# Antibody substitutions against an ArsR family regulator

The target was an ArsR family DNA-binding transcriptional regulator from Actinomycetota.

Target sequence: MTEPHLHSPLPRGIDAEAAARLAAPFALLSDPSRLRIVYALVEAGPMCVSDIAATAGTGESATSHQLAKLRAAGVVRSERRGREIWYQLADAHIRLLLDVAAEHYLGENAAETR

Starting antibody Fv, numbered sequentially along each chain: VH: QVQLVQSGSEVKKPGASVTVSCKASGYSLLNSYIHWVRQAPGQGLEWIGWIEYRRGYPNYGQKFEDRVSMTRETSISTAYMELRSLRSDDTAVYYCLTQRERRSDYDAYWGQGTLVTVSS VL: DIQMTQSPSTLSASVGDRVTITCRASQTIGKYLAWYQQKPGKAPNILIYKASTLQNGVPARFSGGGSGTEFTLTISGLQPDDFATYYCQQYLTWDLTFGQGTKVEIK

In silico complex, binder last:
């Protein structure tokens, strides 16, 4: 019977399932068009598709497709209001994630190069 | 200078309705959410709902959604809140409020409040 | 949804005292916290936003701290004008929630 090789305990690390769950919102936010849509909702709150499209600078058909992807992933939710469909963030905490990234990559890095 | 000016105090009987108005001056409401908040005597602040001003799309707190309506009249820069089926525990000061975070400042404007008294 | 809990409910203090009011959120709200001062018969006035940023015109004796779920309002060198009720308010969500208030009374 071969003696097992004992190894010092390694850091626990994040498991594969947890890593996949954390990676999902980042993958969705990596597309600039979707990011502009998410920021419109963060800034203005609930909005109909035409207003989102105008704010994000994209066509309504393209905006609608991107909103469908965001809804399928649970980032936004929708509600029919009269003849319109309105969208909002399903969880406002996604703004906290974006704030950290924006502060680091857009604000403080610019200020540091004075 | 920004002001939110509300309608005057009201005395109502149980079962009646009340409408409170909130008129803005020195400020465009078109890109704003107007919140309504109330404060019963000696109590804290209770959020009622908001209306998105430009399209007139309201969102109500669950406690109020069966009894409240929020509307606006764009030509006179005025928002309205109607509370129906009044009861004595609706006695409160009702406030309109707009708030918006900007890059270097934070807009938080409150109306002066409207006392609604529901006498039994 | 997001509950805000203030402590203490009432605080007795003297002019010149340093007072601290605590606000706890049931979920992280990052820095999306405002502090308001309210005097009897008046609407609330904002003191602080983004947890620690003083609103223009607010005296420097007011300061805010904390982030996430734990926040403080500190008044250094309490003045007669500061006897009032103070509220914290989260604005991470559009459905606003307020703490229950802290009344600062003269000792």
């Amino acid at each position: 019977m071969t003696e097992p090789h004992l190894h010092s305990p390694l850091p626990r690390g994040i498991d594969a399932e947890a890593a996949a769950r954390l990676a999902a919102p980042f993958a969705l936010l990596s597309d600039p068009s979707r990011l502009r849509i998410v920021y419109a909702l963060v800034e203005a709150g609930p909005m109909c598709v035409s207003d989102i499209a105008a704010t994000a600078g994209t066509g309504e058909s393209a905006t609608s497709h991107q909103l469908a992807k965001l809804r399928a992933a649970g980032v936004v939710r929708s509600e029919r209001r009269g003849r319109e469909i309105w969208y909002q963030l399903a969880d406002a905490h996604i703004r906290l994630l974006l704030d950290v990234a924006a502060e680091h990559y857009l604000g403080e890095n610019a200020a540091e190069t004075r | 200078q920004v002001q939110l000016v509300q309608s005057g105090s009201e005395v109502k009987k149980p079962g009646a309705s009340v409408t409170v108005s909130c008129k803005a001056s020195g400020y465009s409401l078109l890109n704003s959410y107007i919140h309504w908040v109330r404060q019963a005597p000696g109590q804290g602040l209770e959020w009622i709902g908001w209306i998105e001003y430009r399209r007139g799309y309201p969102n109500y707190g669950q406690k109020f959604e069966d009894r409240v309506s929020m509307t606006r009249e764009t030509s006179i820069s005025t928002a309205y809140m109607e509370l129906r089926s009044l009861r004595s525990d609706d006695t409160a000061v009702y406030y309109c409020l707009t708030q918006r975070e900007r890059r270097s400042d934070y807009d938080a404007y409150w109306g002066q409040g409207t006392l609604v008294t529901v006498s039994s | 949804d997001i509950q805000m809990t203030q402590s203490p409910s009432t605080l007795s203090a003297s002019v010149g005292d340093r007072v601290t009011i605590t606000c706890r959120a049931s979920q992280t709200i990052g820095k999306y916290l405002a502090w308001y001062q309210q005097k009897p018969g008046k609407a609330p006035n904002i003191l602080i936003y983004k947890a620690s940023t003083l609103q223009n015109g607010v005296p420097a004796r007011f300061s805010g701290g904390g982030s996430g779920t734990e926040f403080t309002l500190t008044i250094s060198g309490l003045q007669p004008d500061d006897f009032a009720t103070y509220y914290c308010q989260q604005y991470l969500t559009w459905d606003l929630t307020f703490g229950q208030g802290t009344k600062v009374e003269i000792k």

All structures and outcomes here were computed, not measured in an assay.

## 1. Heavy E52R + Y57G, light T28I + Y32E

This mutant's predicted grip on the target was far looser than the starting design's. It could not be placed reliably, leaving only the old contacts as clues. Heavy Tyr57 in CDR-H2 had rested against target Arg81 and Trp86, and light Tyr32 in CDR-L1 had hydrogen-bonded to target Arg95 and Asp99. Losing both rings, and putting an acid near Asp99, may have contributed.

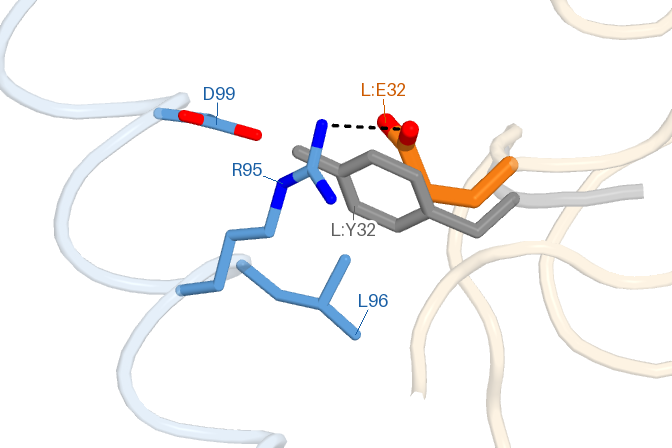
Light Y32E beside target Arg95, Leu96 and Asp99, with the old side chain gray, the new one orange and the target's residues blue. These views use one predicted model apiece and draw its polar contacts as dashes; the text goes by what most predictions agree on, which may be fewer bonds.

## 2. Heavy Y57L + N59E, light I29D + L92I

Relative to the running best, still the starting design, these substitutions made the modelled interaction much weaker. No dependable pose emerged. Heavy Tyr57 again lost its ring, light Leu92 in CDR-L3 was reshaped beside target Ala92, His93 and Leu96, and light Asp29 introduced charge near the nonpolar Leu96. Any of these could have hurt.

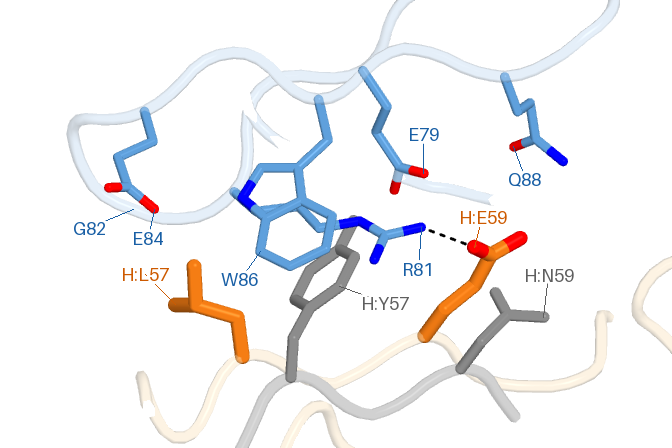
Heavy Y57L + N59E near target Arg81, Glu84 and Trp86.

## 3. Heavy Y33K + R54T + P58Q, light W94L

With these substitutions present, the predicted hold stayed about the same, and none was kept. Heavy Lys33 in CDR-H1 hydrogen-bonded to the backbone of target Glu43 and Ala44, whereas tyrosine had bonded to Ala44 and Pro46. Heavy Gln58 gained a backbone hydrogen bond to target Arg81. However, light Leu94 only grazed the surface that tryptophan had covered, and heavy Arg55 lost its salt bridge to target Glu84. Gains and losses may have cancelled.

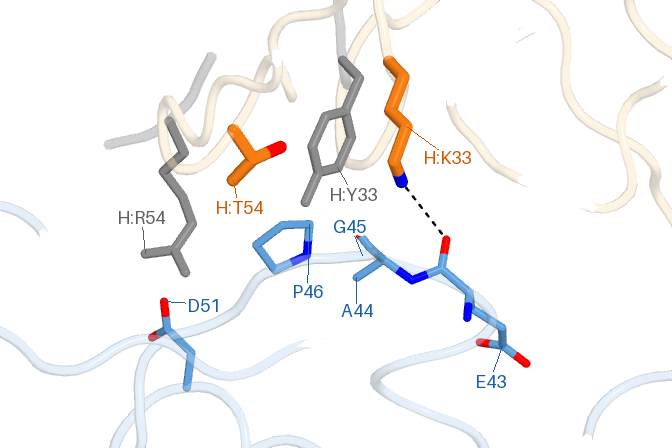
Heavy Y33K + R54T near target Glu43, Ala44, Pro46 and Asp51.

## 4. Heavy Y33F + S104D

This pair likely made the antibody a tighter binder, by prediction, and the mutant became the running best. Heavy Phe33 gave up tyrosine's hydrogen bonds but stayed against target Pro46, which light Trp94 now also reached. Heavy Asp104 in CDR-H3 merely brushed target Glu112. Aromatic rings suit proline's nonpolar face, though neither substitution could be credited alone.

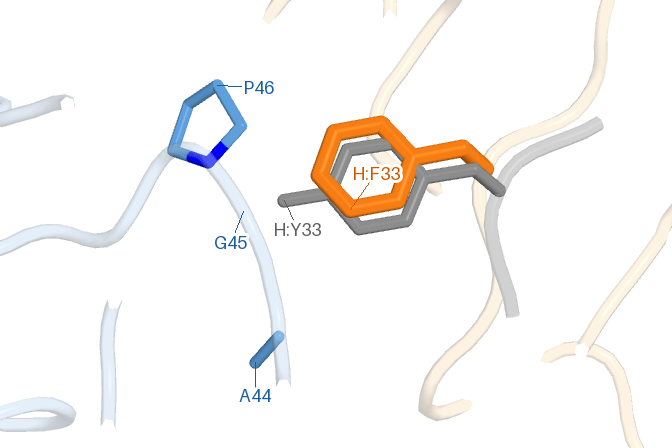
Heavy Y33F beside target Ala44, Gly45 and Pro46.

## 5. Heavy E52Q

The computed effect on binding was favorable, and the substitution was carried forward. Heavy Gln52 lay against target Trp86 just as glutamate had, while heavy Arg54 lost a salt bridge to target Asp51. The contacts therefore did not explain the gain. Possibly a neutral amide of similar shape sat more comfortably near the acidic Asp51.

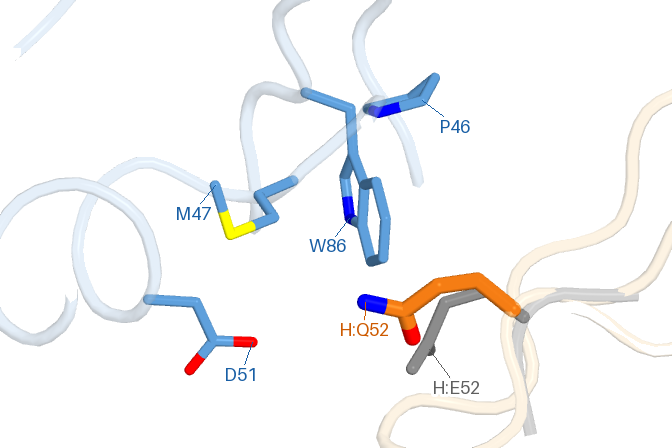
Heavy E52Q near target Pro46, Met47, Asp51 and Trp86.

## 6. Heavy Q52M, light L92W

This mutant's modelled grip was far looser than that of the running best. Its position on the target was unresolved. Light Leu92 had nestled among target Ala92, His93, Arg95 and Leu96, where tryptophan may have been too bulky. Replacing the heavy Gln52 amide beside target Trp86 could also have been responsible.

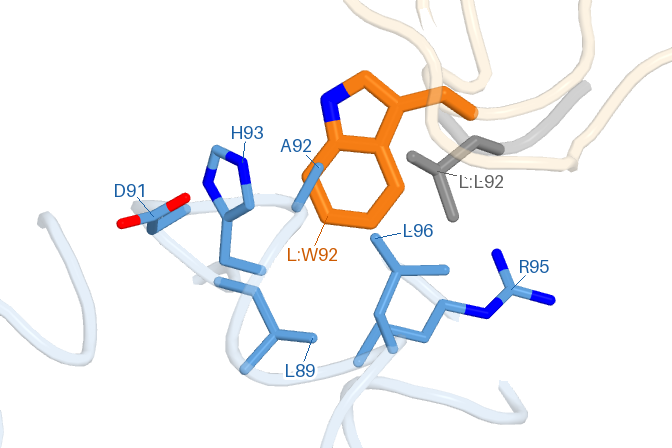
Light L92W beside target Ala92, His93, Arg95 and Leu96.

## 7. Light W94F

Relative to the running best, W94F made the predicted interaction neither stronger nor weaker, and it was set aside. Light Phe94 no longer reached target Glu43 but still covered Ala44, Gly45 and Pro46. The smaller ring apparently sufficed for this stretch of small residues.

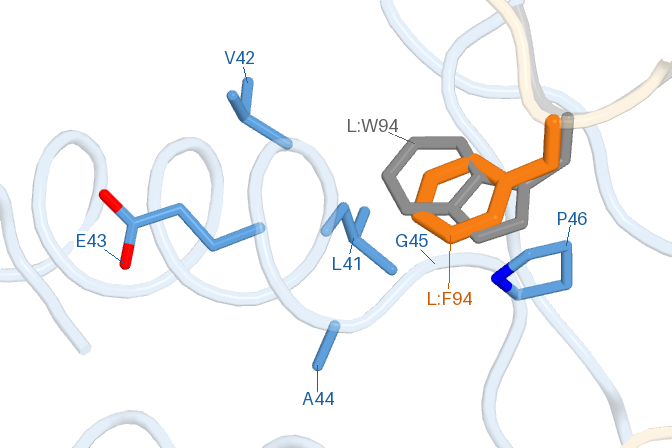
Light W94F beside target Glu43, Ala44, Gly45 and Pro46.

## 8. Heavy F33W + Y57G, light G30Y + L92E

With this combination, the computed hold loosened greatly. The mutant had no trustworthy pose. Glycine removed the heavy Tyr57 side chain, which by then hydrogen-bonded to target Glu79 and touched Arg81 and Trp86. Light Glu92 put a charge where leucine had met target Leu96, and the added bulk at heavy 33 and light 30 may have caused crowding.

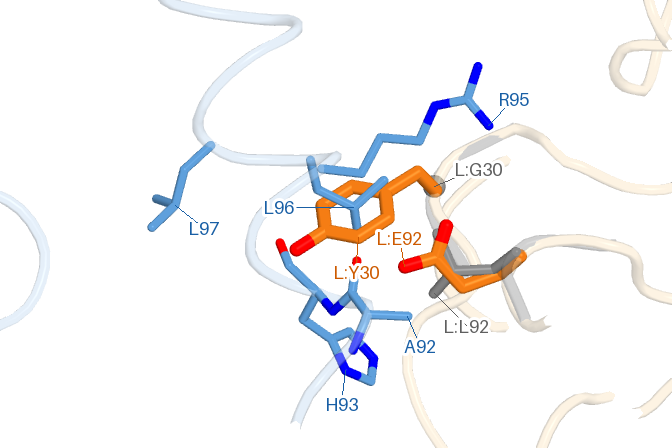
Light L92E + G30Y, laid onto the earlier design's pose, near target Ala92, His93, Arg95 and Leu96.

## 9. Heavy Y57N

Y57N likely made the antibody a looser binder in the model, so tyrosine stayed. Heavy Asn57 still touched target Arg81 and Trp86 and formed a hydrogen bond to Arg81, but lost all contact with Glu79. This single substitution suggested that a short polar group could not replace tyrosine's reach and broad ring.

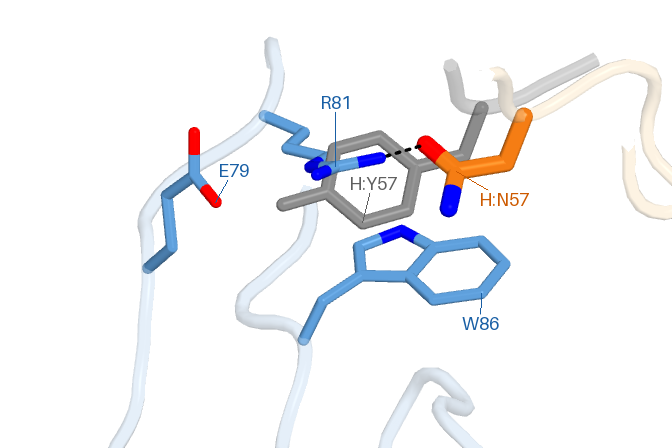
Heavy Y57N beside target Glu79, Arg81 and Trp86.

## 10. Heavy Q52A, light T28K + I29F + Y32F

The predicted effect on binding was strongly unfavorable. No reliable complex was obtained. Light Phe32 lacked the hydroxyl for tyrosine's hydrogen bonds to target Arg95 and Asp99, and heavy Ala52 offered target Trp86 little surface. Changing light 28 and 29 might also have disturbed the loop's backbone hydrogen bond to target His93. The causes could not be separated.

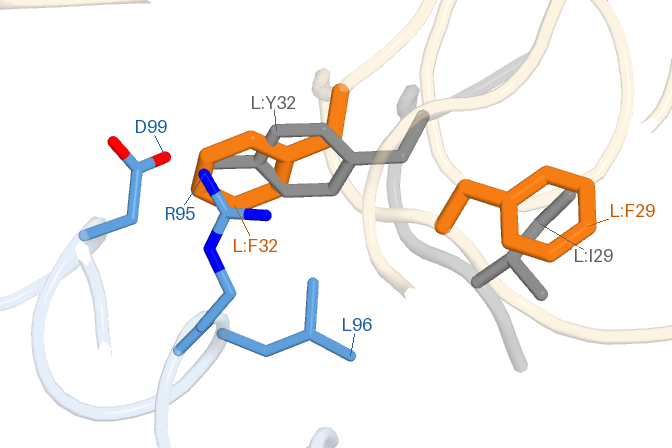
Light Y32F + I29F near target Arg95, Leu96 and Asp99.

## 11. Heavy R55F + P58N + D105W, light W94F

This mutant's predicted grip was tighter than before, and it became the running best. The pose shifted. Heavy Phe55 traded arginine's salt bridges with target Asp51 and Glu84 for contact with Met47 and Asp51, while heavy Asn58 hydrogen-bonded to target Arg81. Where aspartate had made no lasting contact, heavy Trp105 hydrogen-bonded to the backbone of target Glu112 and lay against Arg114, a pairing that suits an aromatic ring.

Heavy Tyr57 gained target Pro46 and Met47, heavy Phe33 moved to Ala44, heavy Gln52 left Trp86, and light Phe94 retained only Gly45. Since W94F alone had been neutral, the heavy substitutions probably drove the gain, though none was isolated.

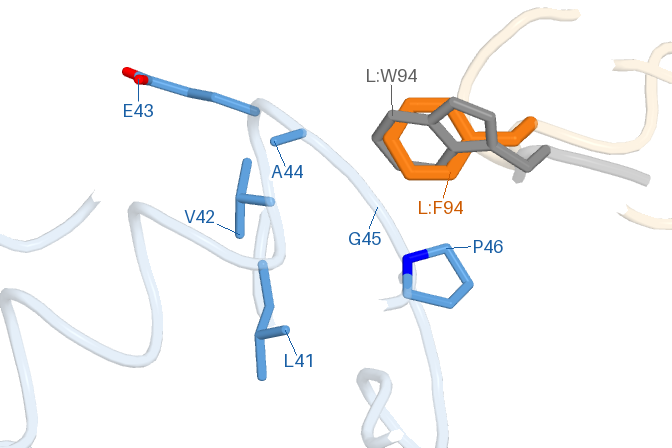
Light W94F near target Glu43, Ala44, Gly45 and Pro46.

## 12. Heavy F55R + D104S + W105D, light F94Y

Relative to the running best, these substitutions made the computed interaction weaker, and they were dropped. Heavy Arg55 restored the salt bridges to target Asp51 and Glu84, and light Tyr94 hydrogen-bonded to the backbone of target Val42 and Gly45. However, heavy 104 and 105 let go of target Ala111, Glu112 and Arg114, and heavy Tyr57 lost Pro46 and its hydrogen bond to Cys48. Those losses apparently outweighed the added polar bonds.

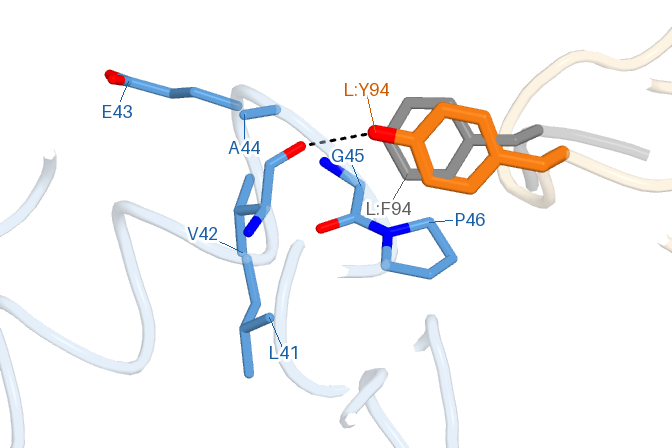
Light F94Y beside target Val42, Gly45 and Pro46.

## 13. Heavy Y109D

With Y109D present, the modelled hold was essentially unchanged, and the substitution was not kept. Neither residue at this CDR-H3 position touched the target consistently, which probably explained why such a large chemical change mattered so little.

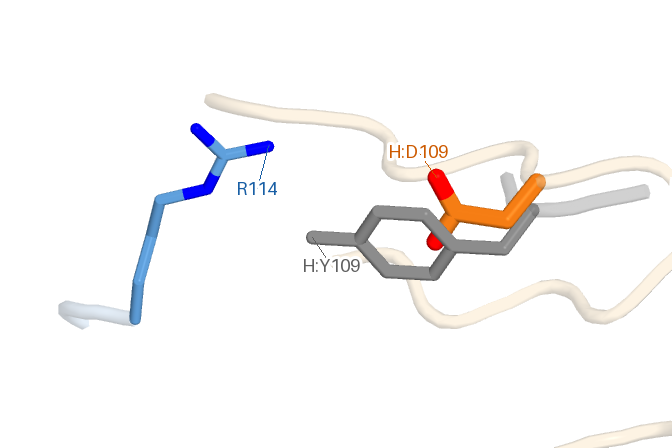
Heavy Y109D shown with target Arg114.

## 14. Heavy Y57L

Y57L was predicted to make the antibody a far looser binder, and tyrosine was retained. Heavy Tyr57 had contacted target Pro46, Met47, Cys48, Asp51 and Trp86, hydrogen-bonding to the Cys48 backbone and to Asp51. Leucine touched Pro46, Arg81 and Trp86 but made neither bond. Together with Y57N, this suggested that the site favored a large ring and a hydroxyl in one side chain.

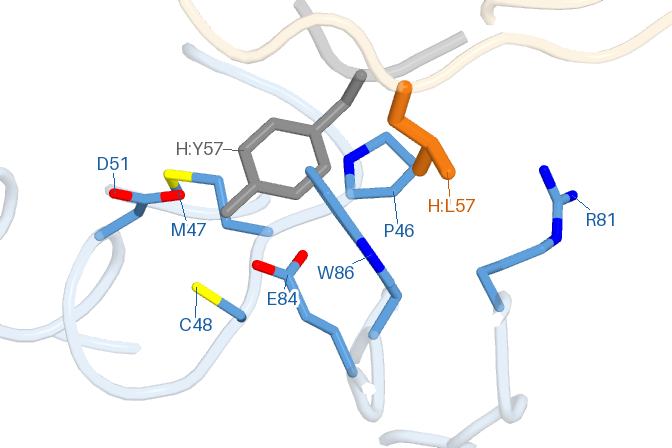
Heavy Y57L near target Pro46, Cys48, Asp51, Arg81 and Trp86.

## The best design and what the target favors

Mutant 11 was the overall best, carrying heavy Y33F + E52Q + R55F + P58N + S104D + D105W and light W94F. Its predicted binding was far better than the starting design's, with moderate confidence in the interface.

Final sequence: VH: QVQLVQSGSEVKKPGASVTVSCKASGYSLLNSFIHWVRQAPGQGLEWIGWIQYRFGYNNYGQKFEDRVSMTRETSISTAYMELRSLRSDDTAVYYCLTQRERRDWYDAYWGQGTLVTVSS VL: DIQMTQSPSTLSASVGDRVTITCRASQTIGKYLAWYQQKPGKAPNILIYKASTLQNGVPARFSGGGSGTEFTLTISGLQPDDFATYYCQQYLTFDLTFGQGTKVEIK

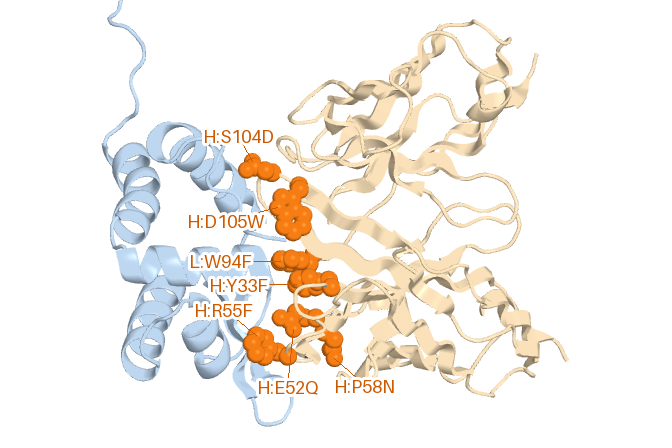
The whole final complex, with the target pale blue, the binder pale orange and side chains that differ from the start as orange spheres.

The predictions most clearly favored tyrosine at heavy 57, against the target's Pro46–Cys48 loop, Asp51 and Trp86, and glutamine over glutamate at heavy 52. Aromatic rings at heavy 33, 50 and 55 and light 94 covered target Ala44–Met47, while asparagines at heavy 58 and 59 hydrogen-bonded to target Arg81.

On the target's His93–Asp99 helix, the favored design kept light Tyr32 and Leu92, the backbone hydrogen bond from light Thr28, and a salt bridge from heavy Glu101 to target Arg95. CDR-H3 engaged the target's tail through heavy Asp104 and Trp105 and a salt bridge from heavy Asp107 to target Arg114. Support for these choices came from combined substitutions or contacts alone.

Above all, the predictions argued against replacing heavy Tyr57 with a smaller side chain. Less directly, they discouraged changing light Tyr32 or Leu92, or giving up the CDR-H3 contacts with the tail in exchange for polar bonds elsewhere.